The surface this nanobody covers is a helical face of the target, lined with glutamates and dotted with greasy residues, together with the chain's last few residues. The target is the DUF2750 domain-containing protein from Reinekea. All structures and effects here are computed: each ranking comes from a structure prediction model's view of the interface, and no experiment has confirmed any of them.

Target sequence: MSNPNPYQHLEQLDSQERYEYLVETALEQQEIWILSDNKGFVLLNSEDGDCLPIWPHKECAQQWVHGDWKACEPQSIDLNAWQTRWVPGLTEDQVVVAVFPNRQEEAIVVNPSDIDDDLSNAMSF

Starting nanobody, the first working design: EVQLVESGGGLVQTGDSLRLSCAASGSTGTPFLMAWFRQAPGKQRELVARVTSSGSADYADFAKVRFTISRDTAKQTVYLQMSSLRPEDTAVYYCAVKLLLKPYWGQGTQVTVSS

Folding the sequences together gives this model.
């Protein structure tokens, strides 16, 4: 039986493992994924502030294109653009990042600079 | 838990070549980063070379010309091809991998280069 989502097995990872996977994958493929619509990129609003969800693969983000997000589509962000434009902009706007949320909407939530630090340090032992 | 087994060390003469191997077992995923370090007597452990799962490699300055790192994804094995060996390359060589940002280390293999 074929598996239409080649990354379905990643649902078995806990939130910390999904965070670590995203950092490694972003470095390998030089990109991360968000959702956007005709008004711009999608944020989750909470009483603690705005939160940008990010995913390691297009197919992972695609799983969220339903319901209220039916009009959205996955959008890739080049890793250089992420580090040089998005991180500073998100930091200035006080937007936090939800890394690779699962179906229960669980995710590690961090400041954009924390991801940038981990990307920079991932190649060290 | 991930286990690393180094092999290929030994006693060689100046100018010889040697190939080190390190196999990772017990892993449920492909290591993001595989590397070789070395530690000579009385010195701190230092990076020799590292390679990502996509094949991108980085080398220490002393290794850039004489050493080549490579990996076999199917075998989860990393190699260090060393050529033009010199007495100052004498050290214990350690395999290291990083999987889900966690480091794992082998026990090391001795390389001794005689004059």

Both chains are numbered sequentially. On the target, E17, E20, Y21, V23, E24, L27 and E28 form the helical face, and A122, M123, S124 and F125 lie at the chain's end. The binder meets them with its three CDR loops and a few framework residues. Each candidate below changes the current working design; try to guess the result before reading on.

## Candidate 1: F to D at position 32

What happens if binder F32, in CDR1, becomes an aspartate?

Prediction: the candidate ranks far worse, and the working design stays. F32 packs against target E24, L27, E28, A122 and M123. With D32 the model finds no reliable placement for the binder. A likely reason is charge: a small acid replaces a large aromatic ring beside two glutamates.

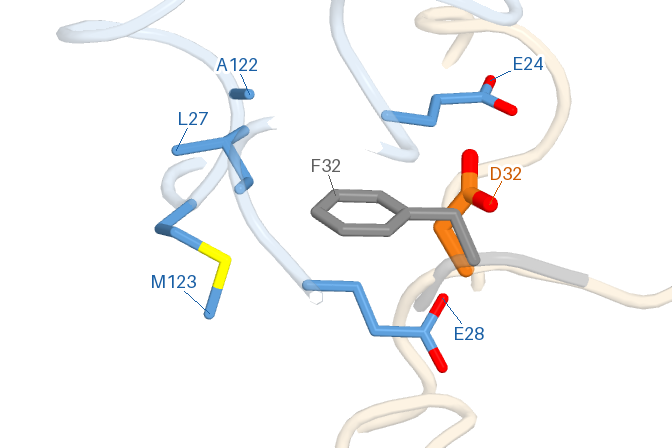
Close-up of F32D, with the old side chain in gray, the new one in orange, and target residues E24, L27, E28, A122 and M123 in blue. Only one of the repeated predictions is pictured each time, with dashes for its possible hydrogen bonds; the discussion ignores those that don't recur across predictions.

## Candidate 2: L to I at position 100, K to R at position 102

Can two conservative CDR3 swaps, made together, be tolerated?

Prediction: the pair is strongly disfavored by the calculation and is not kept. L100 packs on target E17, E20 and Y21, and its backbone hydrogen-bonds to E24; K102 has no steady target contact. The new pair gives no dependable pose. Since the swaps came together, neither can be blamed alone, and the contacts don't explain so large a drop.

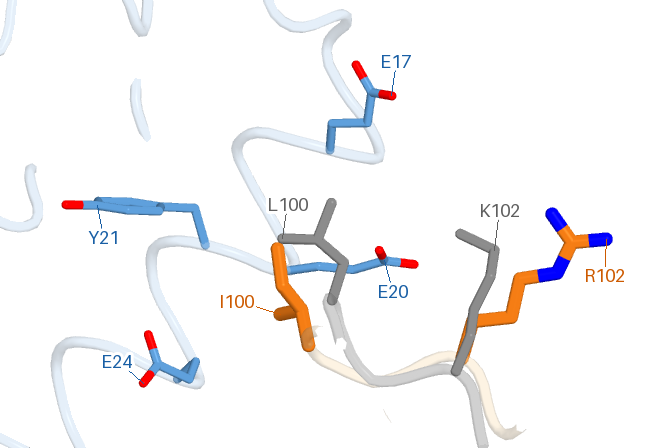
Close-up of L100I and K102R, with target residues E17, E20, Y21 and E24.

## Candidate 3: L to K at position 101

Would a lysine at CDR3 position 101 suit a surface rich in glutamate?

Prediction: computed binding goes down, so the swap is dropped. L101 packs on target E20, V23, E24 and A122, and its backbone hydrogen-bonds to E24. K101 leaves the model without a trustworthy pose. Perhaps a charged chain is a poor replacement for a greasy one next to V23 and A122, even with acids nearby.

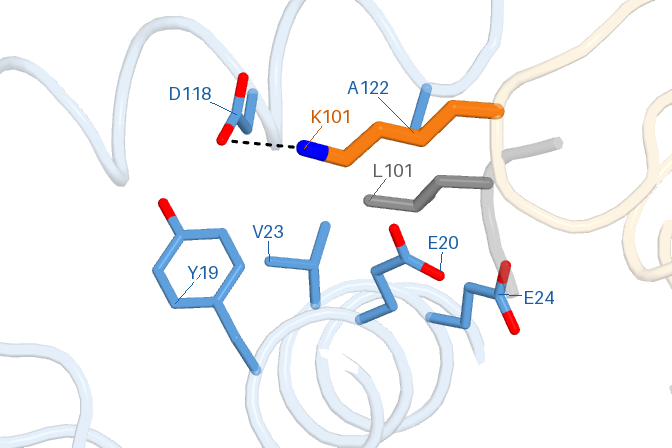
Close-up of L101K, with target residues Y19, E20, V23, E24, D118 and A122.

## Candidate 4: F to K at position 32

If an acid is one test of position 32, what does a base do there?

Prediction: this one ranks worse, and the working design is unchanged. K32 has charge to offer E24 and E28, but the model again settles on no clear pose. The probable cost is the aromatic surface that F32 lays against L27, A122 and M123.

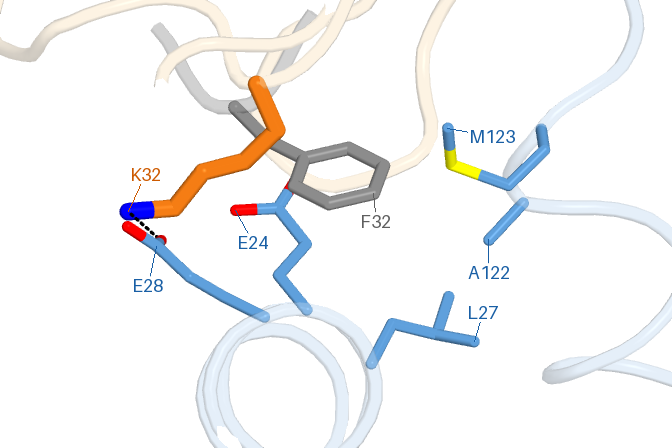
Close-up of F32K, with target residues E24, L27, E28, A122 and M123.

## Candidate 5: L to T at position 33

Can the CDR1 leucine at position 33 shrink to a threonine?

Prediction: predicted binding is much weaker, and L33 remains. That leucine packs on target M123 and F125, near the end of the chain. T33 is smaller and more polar, which probably suits these two greasy partners less well, and the model offers no firm pose.

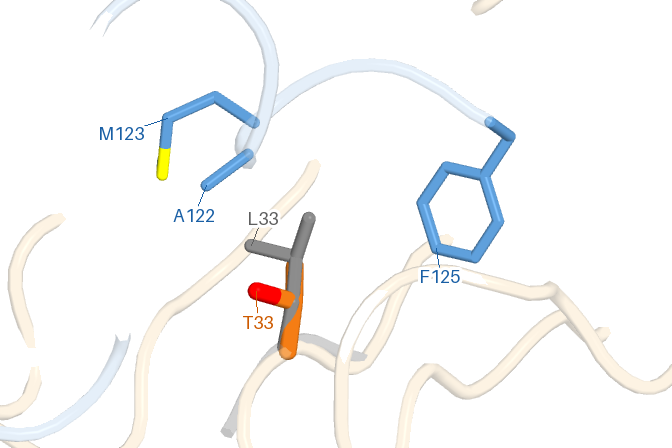
Close-up of L33T, the variant laid onto the earlier design's pose, with target residues A122, M123 and F125.

## Candidate 6: K to L at position 98

Does CDR3 position 98 prefer a purely greasy side chain?

Prediction: the candidate ranks far lower and is set aside. K98 does two jobs: its side chain hydrogen-bonds to the target backbone at A122 and S124, and it also packs on F125. Leucine cannot make those hydrogen bonds, which may be why no convincing pose appears.

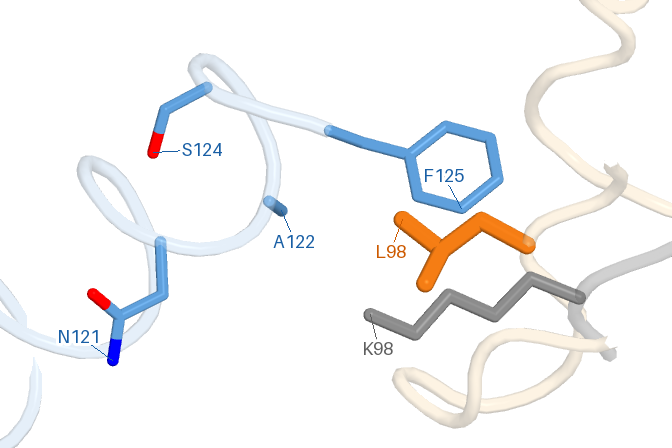
Close-up of K98L, with target residues N121, A122, S124 and F125.

## Candidate 7: S to A at position 53

What if the CDR2 serine at position 53 loses its hydroxyl?

Prediction: the swap is favored by the calculation, and A53 joins the working design. S53 hydrogen-bonds to target E28. A53 still reaches E28, now through its own backbone. The side chain's polar group therefore seems dispensable here, though the contacts alone don't show why its removal helps.

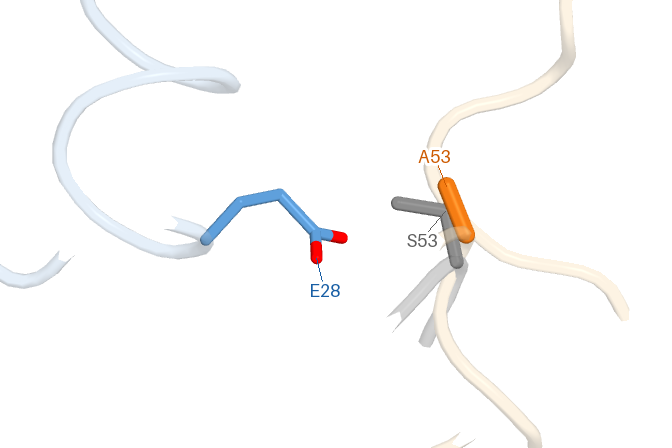
Close-up of S53A, with target residue E28.

## Candidate 8: G to L at position 29

Can a leucine at CDR1 position 29, in place of glycine, add anything?

Prediction: it ranks far better, and L29 is carried forward. G29 has no steady target contact, while L29 just grazes H9, L10 and L13. Elsewhere, binder K102 gains a salt bridge with target E20. The added greasy surface may help, but such light contact hardly accounts for the whole gain.

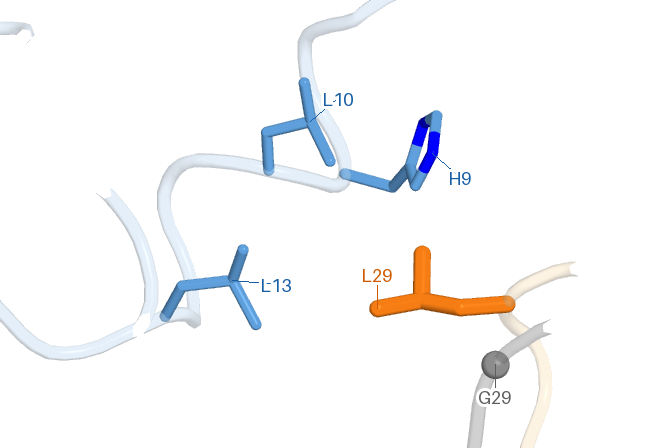
Close-up of G29L, with target residues H9, L10 and L13.

## Candidate 9: L to R at position 100

Would an arginine at CDR3 position 100 profit from the glutamates around it?

Prediction: computed binding goes down sharply, and L100 is retained. R100 does form a salt bridge with target E20, but the packing on E17 and Y21 and the backbone hydrogen bond to E24 disappear. Binder A53 and S54 also lose their backbone hydrogen bonds to E28, and L101 no longer packs on V23. One new ionic contact apparently doesn't repay those losses.

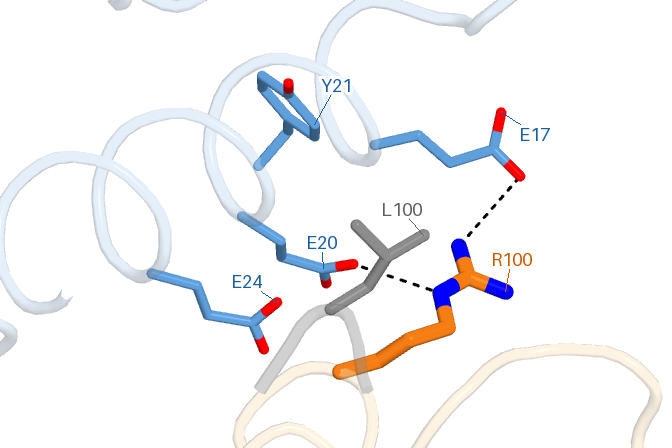
Close-up of L100R, with target residues E17, E20, Y21 and E24.

## Candidate 10: F to L at position 32, S to G at position 54

How does the interface take a smaller CDR1 side chain and a bare glycine in CDR2 at once?

Prediction: the pair ranks far worse and goes no further. L32 still packs on target E24, L27, A122 and M123, but not E28. G54 only brushes E28, where S54 had hydrogen bonds from both backbone and side chain. T52 and A53 lose contacts too. A weaker hold on E28 is a plausible cause, but the two swaps can't be separated.

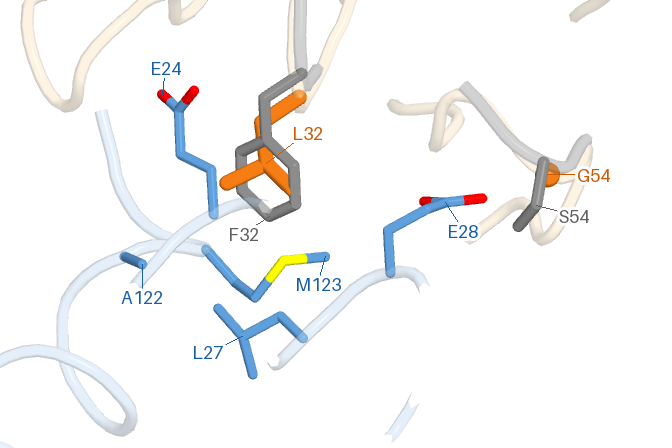
Close-up of F32L and S54G, with target residues E24, L27, E28, A122 and M123.

## Candidate 11: D to E at position 58

Does one extra carbon matter at CDR2 position 58?

Prediction: the ranking is about level, so the working design stays as it is. D58 makes only slight contact with target M123, and E58 makes none that lasts. T52's packing on M123 and A53's backbone hydrogen bond to E28 also vanish from the model, yet the score hardly moves. The contacts don't explain that.

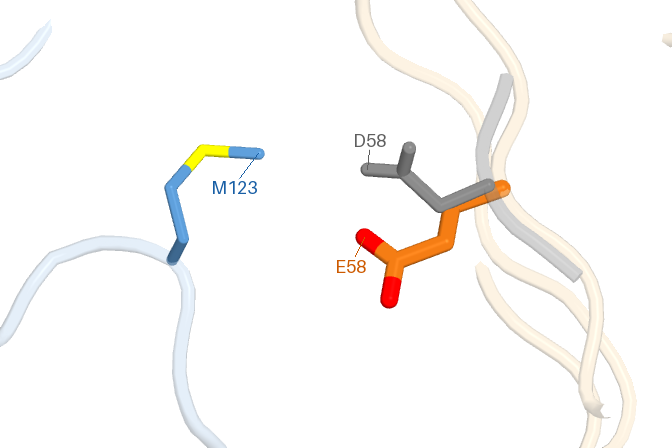
Close-up of D58E, with target residue M123.

## Candidate 12: A to M at position 96

Could a longer, greasy side chain at CDR3 position 96 cover more of the target's end?

Prediction: the swap is heavily disfavored, and A96 stays. M96 still packs on target F125, as A96 does, but its neighbors change. L47 and R50 now touch F125, while A35, K98 and W105 let go of it. The larger side chain probably crowds a spot that suits a small one.

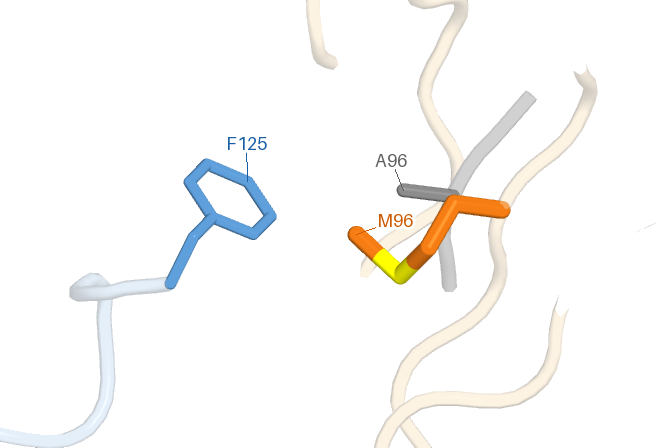
Close-up of A96M, with target residue F125.

## Candidate 13: P to I at position 31, T to N at position 52

What do a CDR1 swap and a CDR2 swap do together?

Prediction: predicted binding is stronger, and both swaps enter the working design. Position 31 has no steady target contact before or after. At position 52, packing moves from M123 to E28, and A53 now packs on E28 as well. N52 looks like the more direct contributor, but no candidate tests either swap alone.

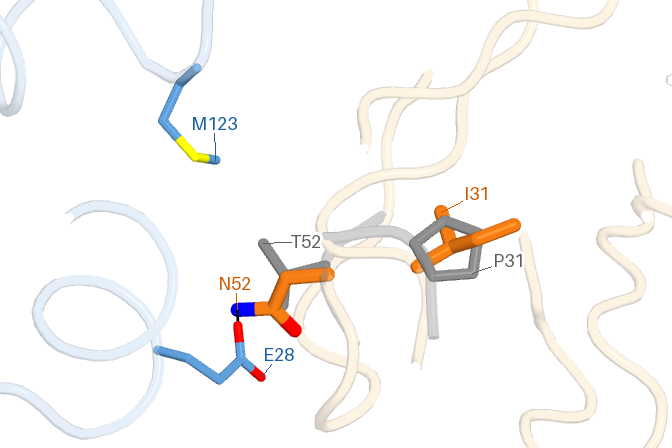
Close-up of T52N and P31I, with target residues E28 and M123.

## Candidate 14: L to R at position 100

Does arginine at position 100 fare differently now that the working design has changed?

Prediction: no, it still ranks far lower, and L100 remains. This time R100 forms salt bridges with both E17 and E20, packs on them, and keeps the backbone hydrogen bond to E24. Only the packing on Y21 is missing. Charge pairing evidently doesn't make up for the lost leucine, though the listed contacts alone wouldn't suggest so large a drop.

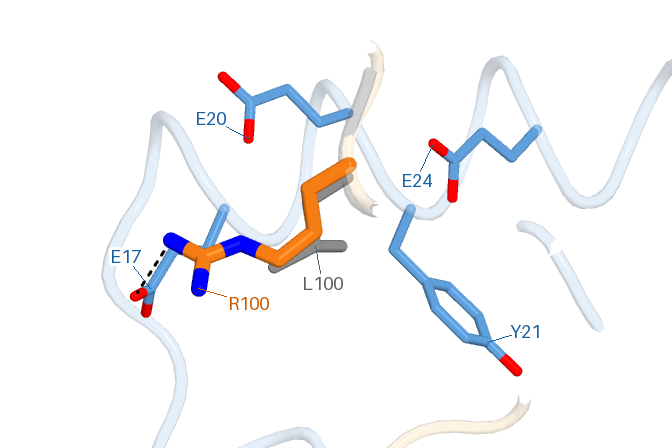
Close-up of L100R in the updated working design, with target residues E17, E20, Y21 and E24.

## Candidate 15: L to F at position 100

If position 100 is to stay greasy, can it be aromatic?

Prediction: this candidate ranks worse and is not adopted. F100 keeps E17, E20 and the backbone hydrogen bond to E24, but it trades Y21 for L13. The bulkier ring may fit less well in the space leucine fills.

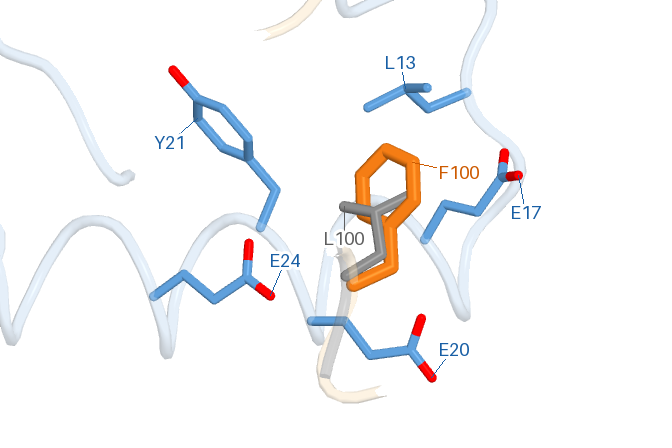
Close-up of L100F, with target residues L13, E17, E20, Y21 and E24.

## Candidate 16: L to Y at position 29

Would a tyrosine at CDR1 position 29 grip its neighbors better than leucine?

Prediction: computed binding goes down, and L29 holds its place. Y29 packs more fully on target H9, L10 and L13 than L29 does, so the contacts don't explain the result. More touching isn't always a better score.

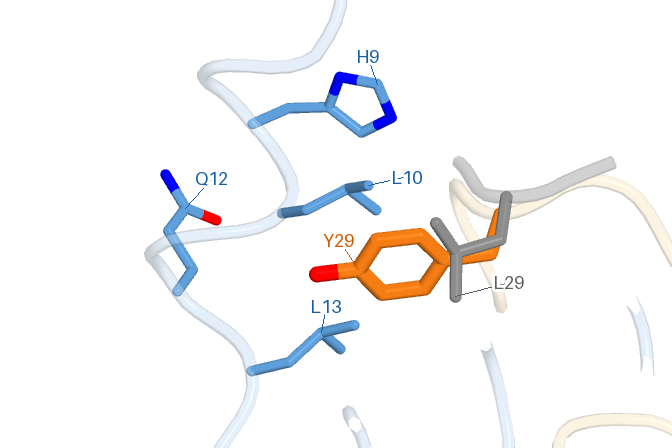
Close-up of L29Y, with target residues H9, L10, Q12 and L13.

## Candidate 17: F to Y at position 32

Can position 32 keep its ring and take on a hydroxyl?

Prediction: the swap ranks far worse, and F32 is kept. Y32 holds every target contact F32 has, adds E28, and K98 gains packing on S124. Nothing in those contacts accounts for the drop; the added polar group may be unwelcome in this mostly greasy setting.

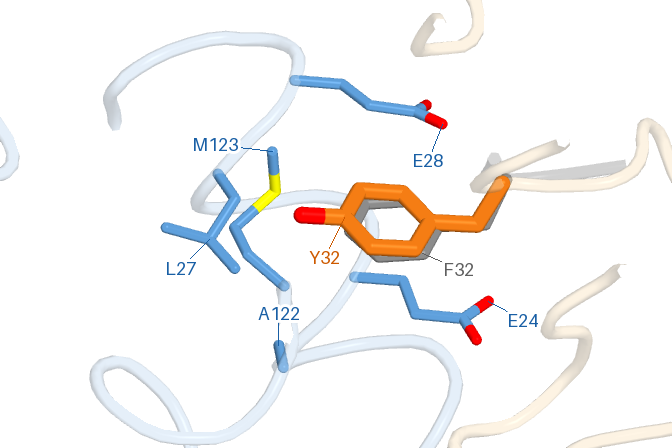
Close-up of F32Y, with target residues E24, L27, E28, A122 and M123.

## Candidate 18: L to A at position 33, P to A at position 103

What if two side chains, one in CDR1 and one in CDR3, are trimmed to alanine?

Prediction: the pair is disfavored and left out. A33 keeps M123 but loses F125, while position 103 touches F125 only lightly either way. A53 also loses its backbone hydrogen bond to E28. Less greasy surface at position 33 is a reasonable suspect, though the swaps were made together.

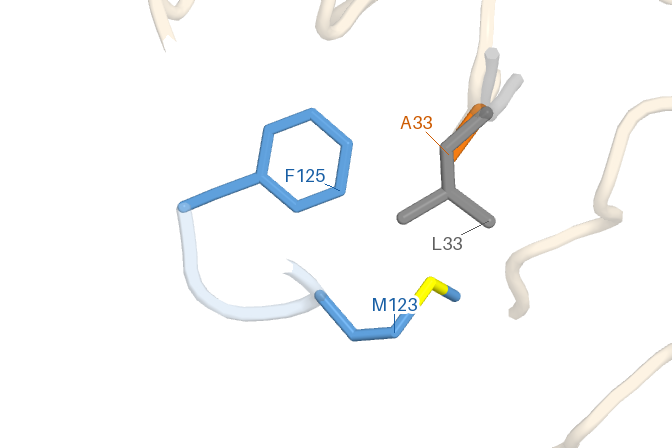
Close-up of L33A, with target residues M123 and F125.

## Candidate 19: L to F at position 29

Does a ring without a hydroxyl suit position 29?

Prediction: it ranks lower than the working design, so L29 stays. F29 packs on H9, L10, Q12 and L13, a broader contact than leucine makes, but A53 stops packing on E28. That loss may contribute to the lower rank.

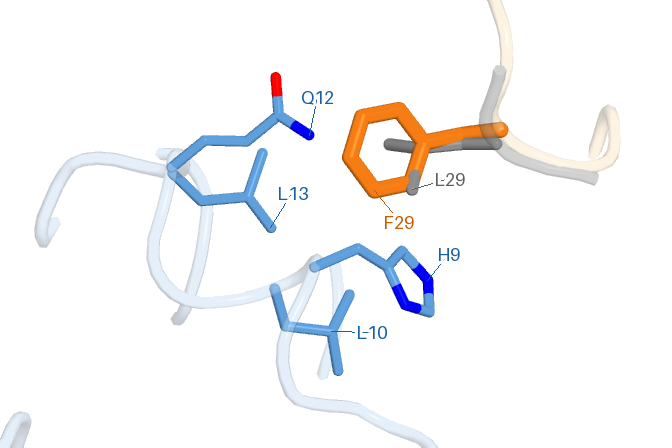
Close-up of L29F, with target residues H9, L10, Q12 and L13.

## The final design, and what this target wants

The best design overall is the one reached at candidate 13, carrying L29, I31, N52 and A53. It ranks far better than the starting nanobody, and its predicted interface is confident.

Final sequence: EVQLVESGGGLVQTGDSLRLSCAASGSTLTIFLMAWFRQAPGKQRELVARVNASGSADYADFAKVRFTISRDTAKQTVYLQMSSLRPEDTAVYYCAVKLLLKPYWGQGTQVTVSS

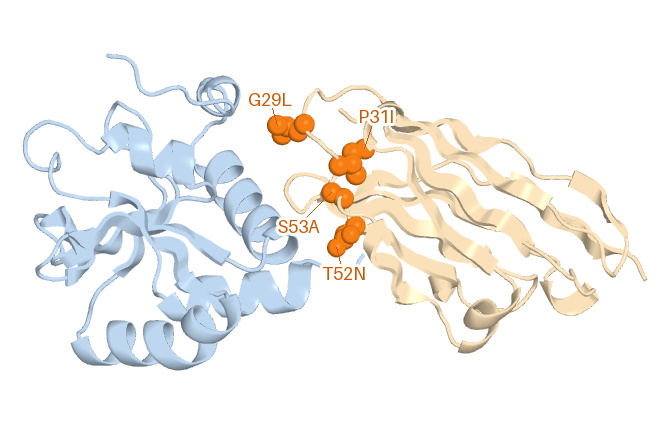
The whole final complex, with the target in pale blue, the binder in pale orange, and the side chains that differ from the start as orange spheres.

The predictions favor a greasy core. F32 sits against E24, L27, A122 and M123, and every replacement tried there ranks lower, although leucine was tested only alongside S54G. Leucine is also favored at positions 100 and 101. Arginine and phenylalanine both fall short at 100, and lysine does at 101, so glutamates nearby are not by themselves a reason to add positive charge.

The target's final residues want a mixed grip: greasy L33 on M123 and F125, small A96 against F125, and K98, whose side chain hydrogen-bonds to the target backbone. Threonine at 33, methionine at 96 and leucine at 98 all rank far lower.

Around E28, alanine at 53 is favored, and asparagine at 52 looks useful, though it was tested only with I31. At position 29, leucine outranks glycine, tyrosine and phenylalanine, even though the aromatics touch more of the target. What the predictions warn against is charge in the greasy core, bulk where a small residue fits, and judging a swap by its contacts alone.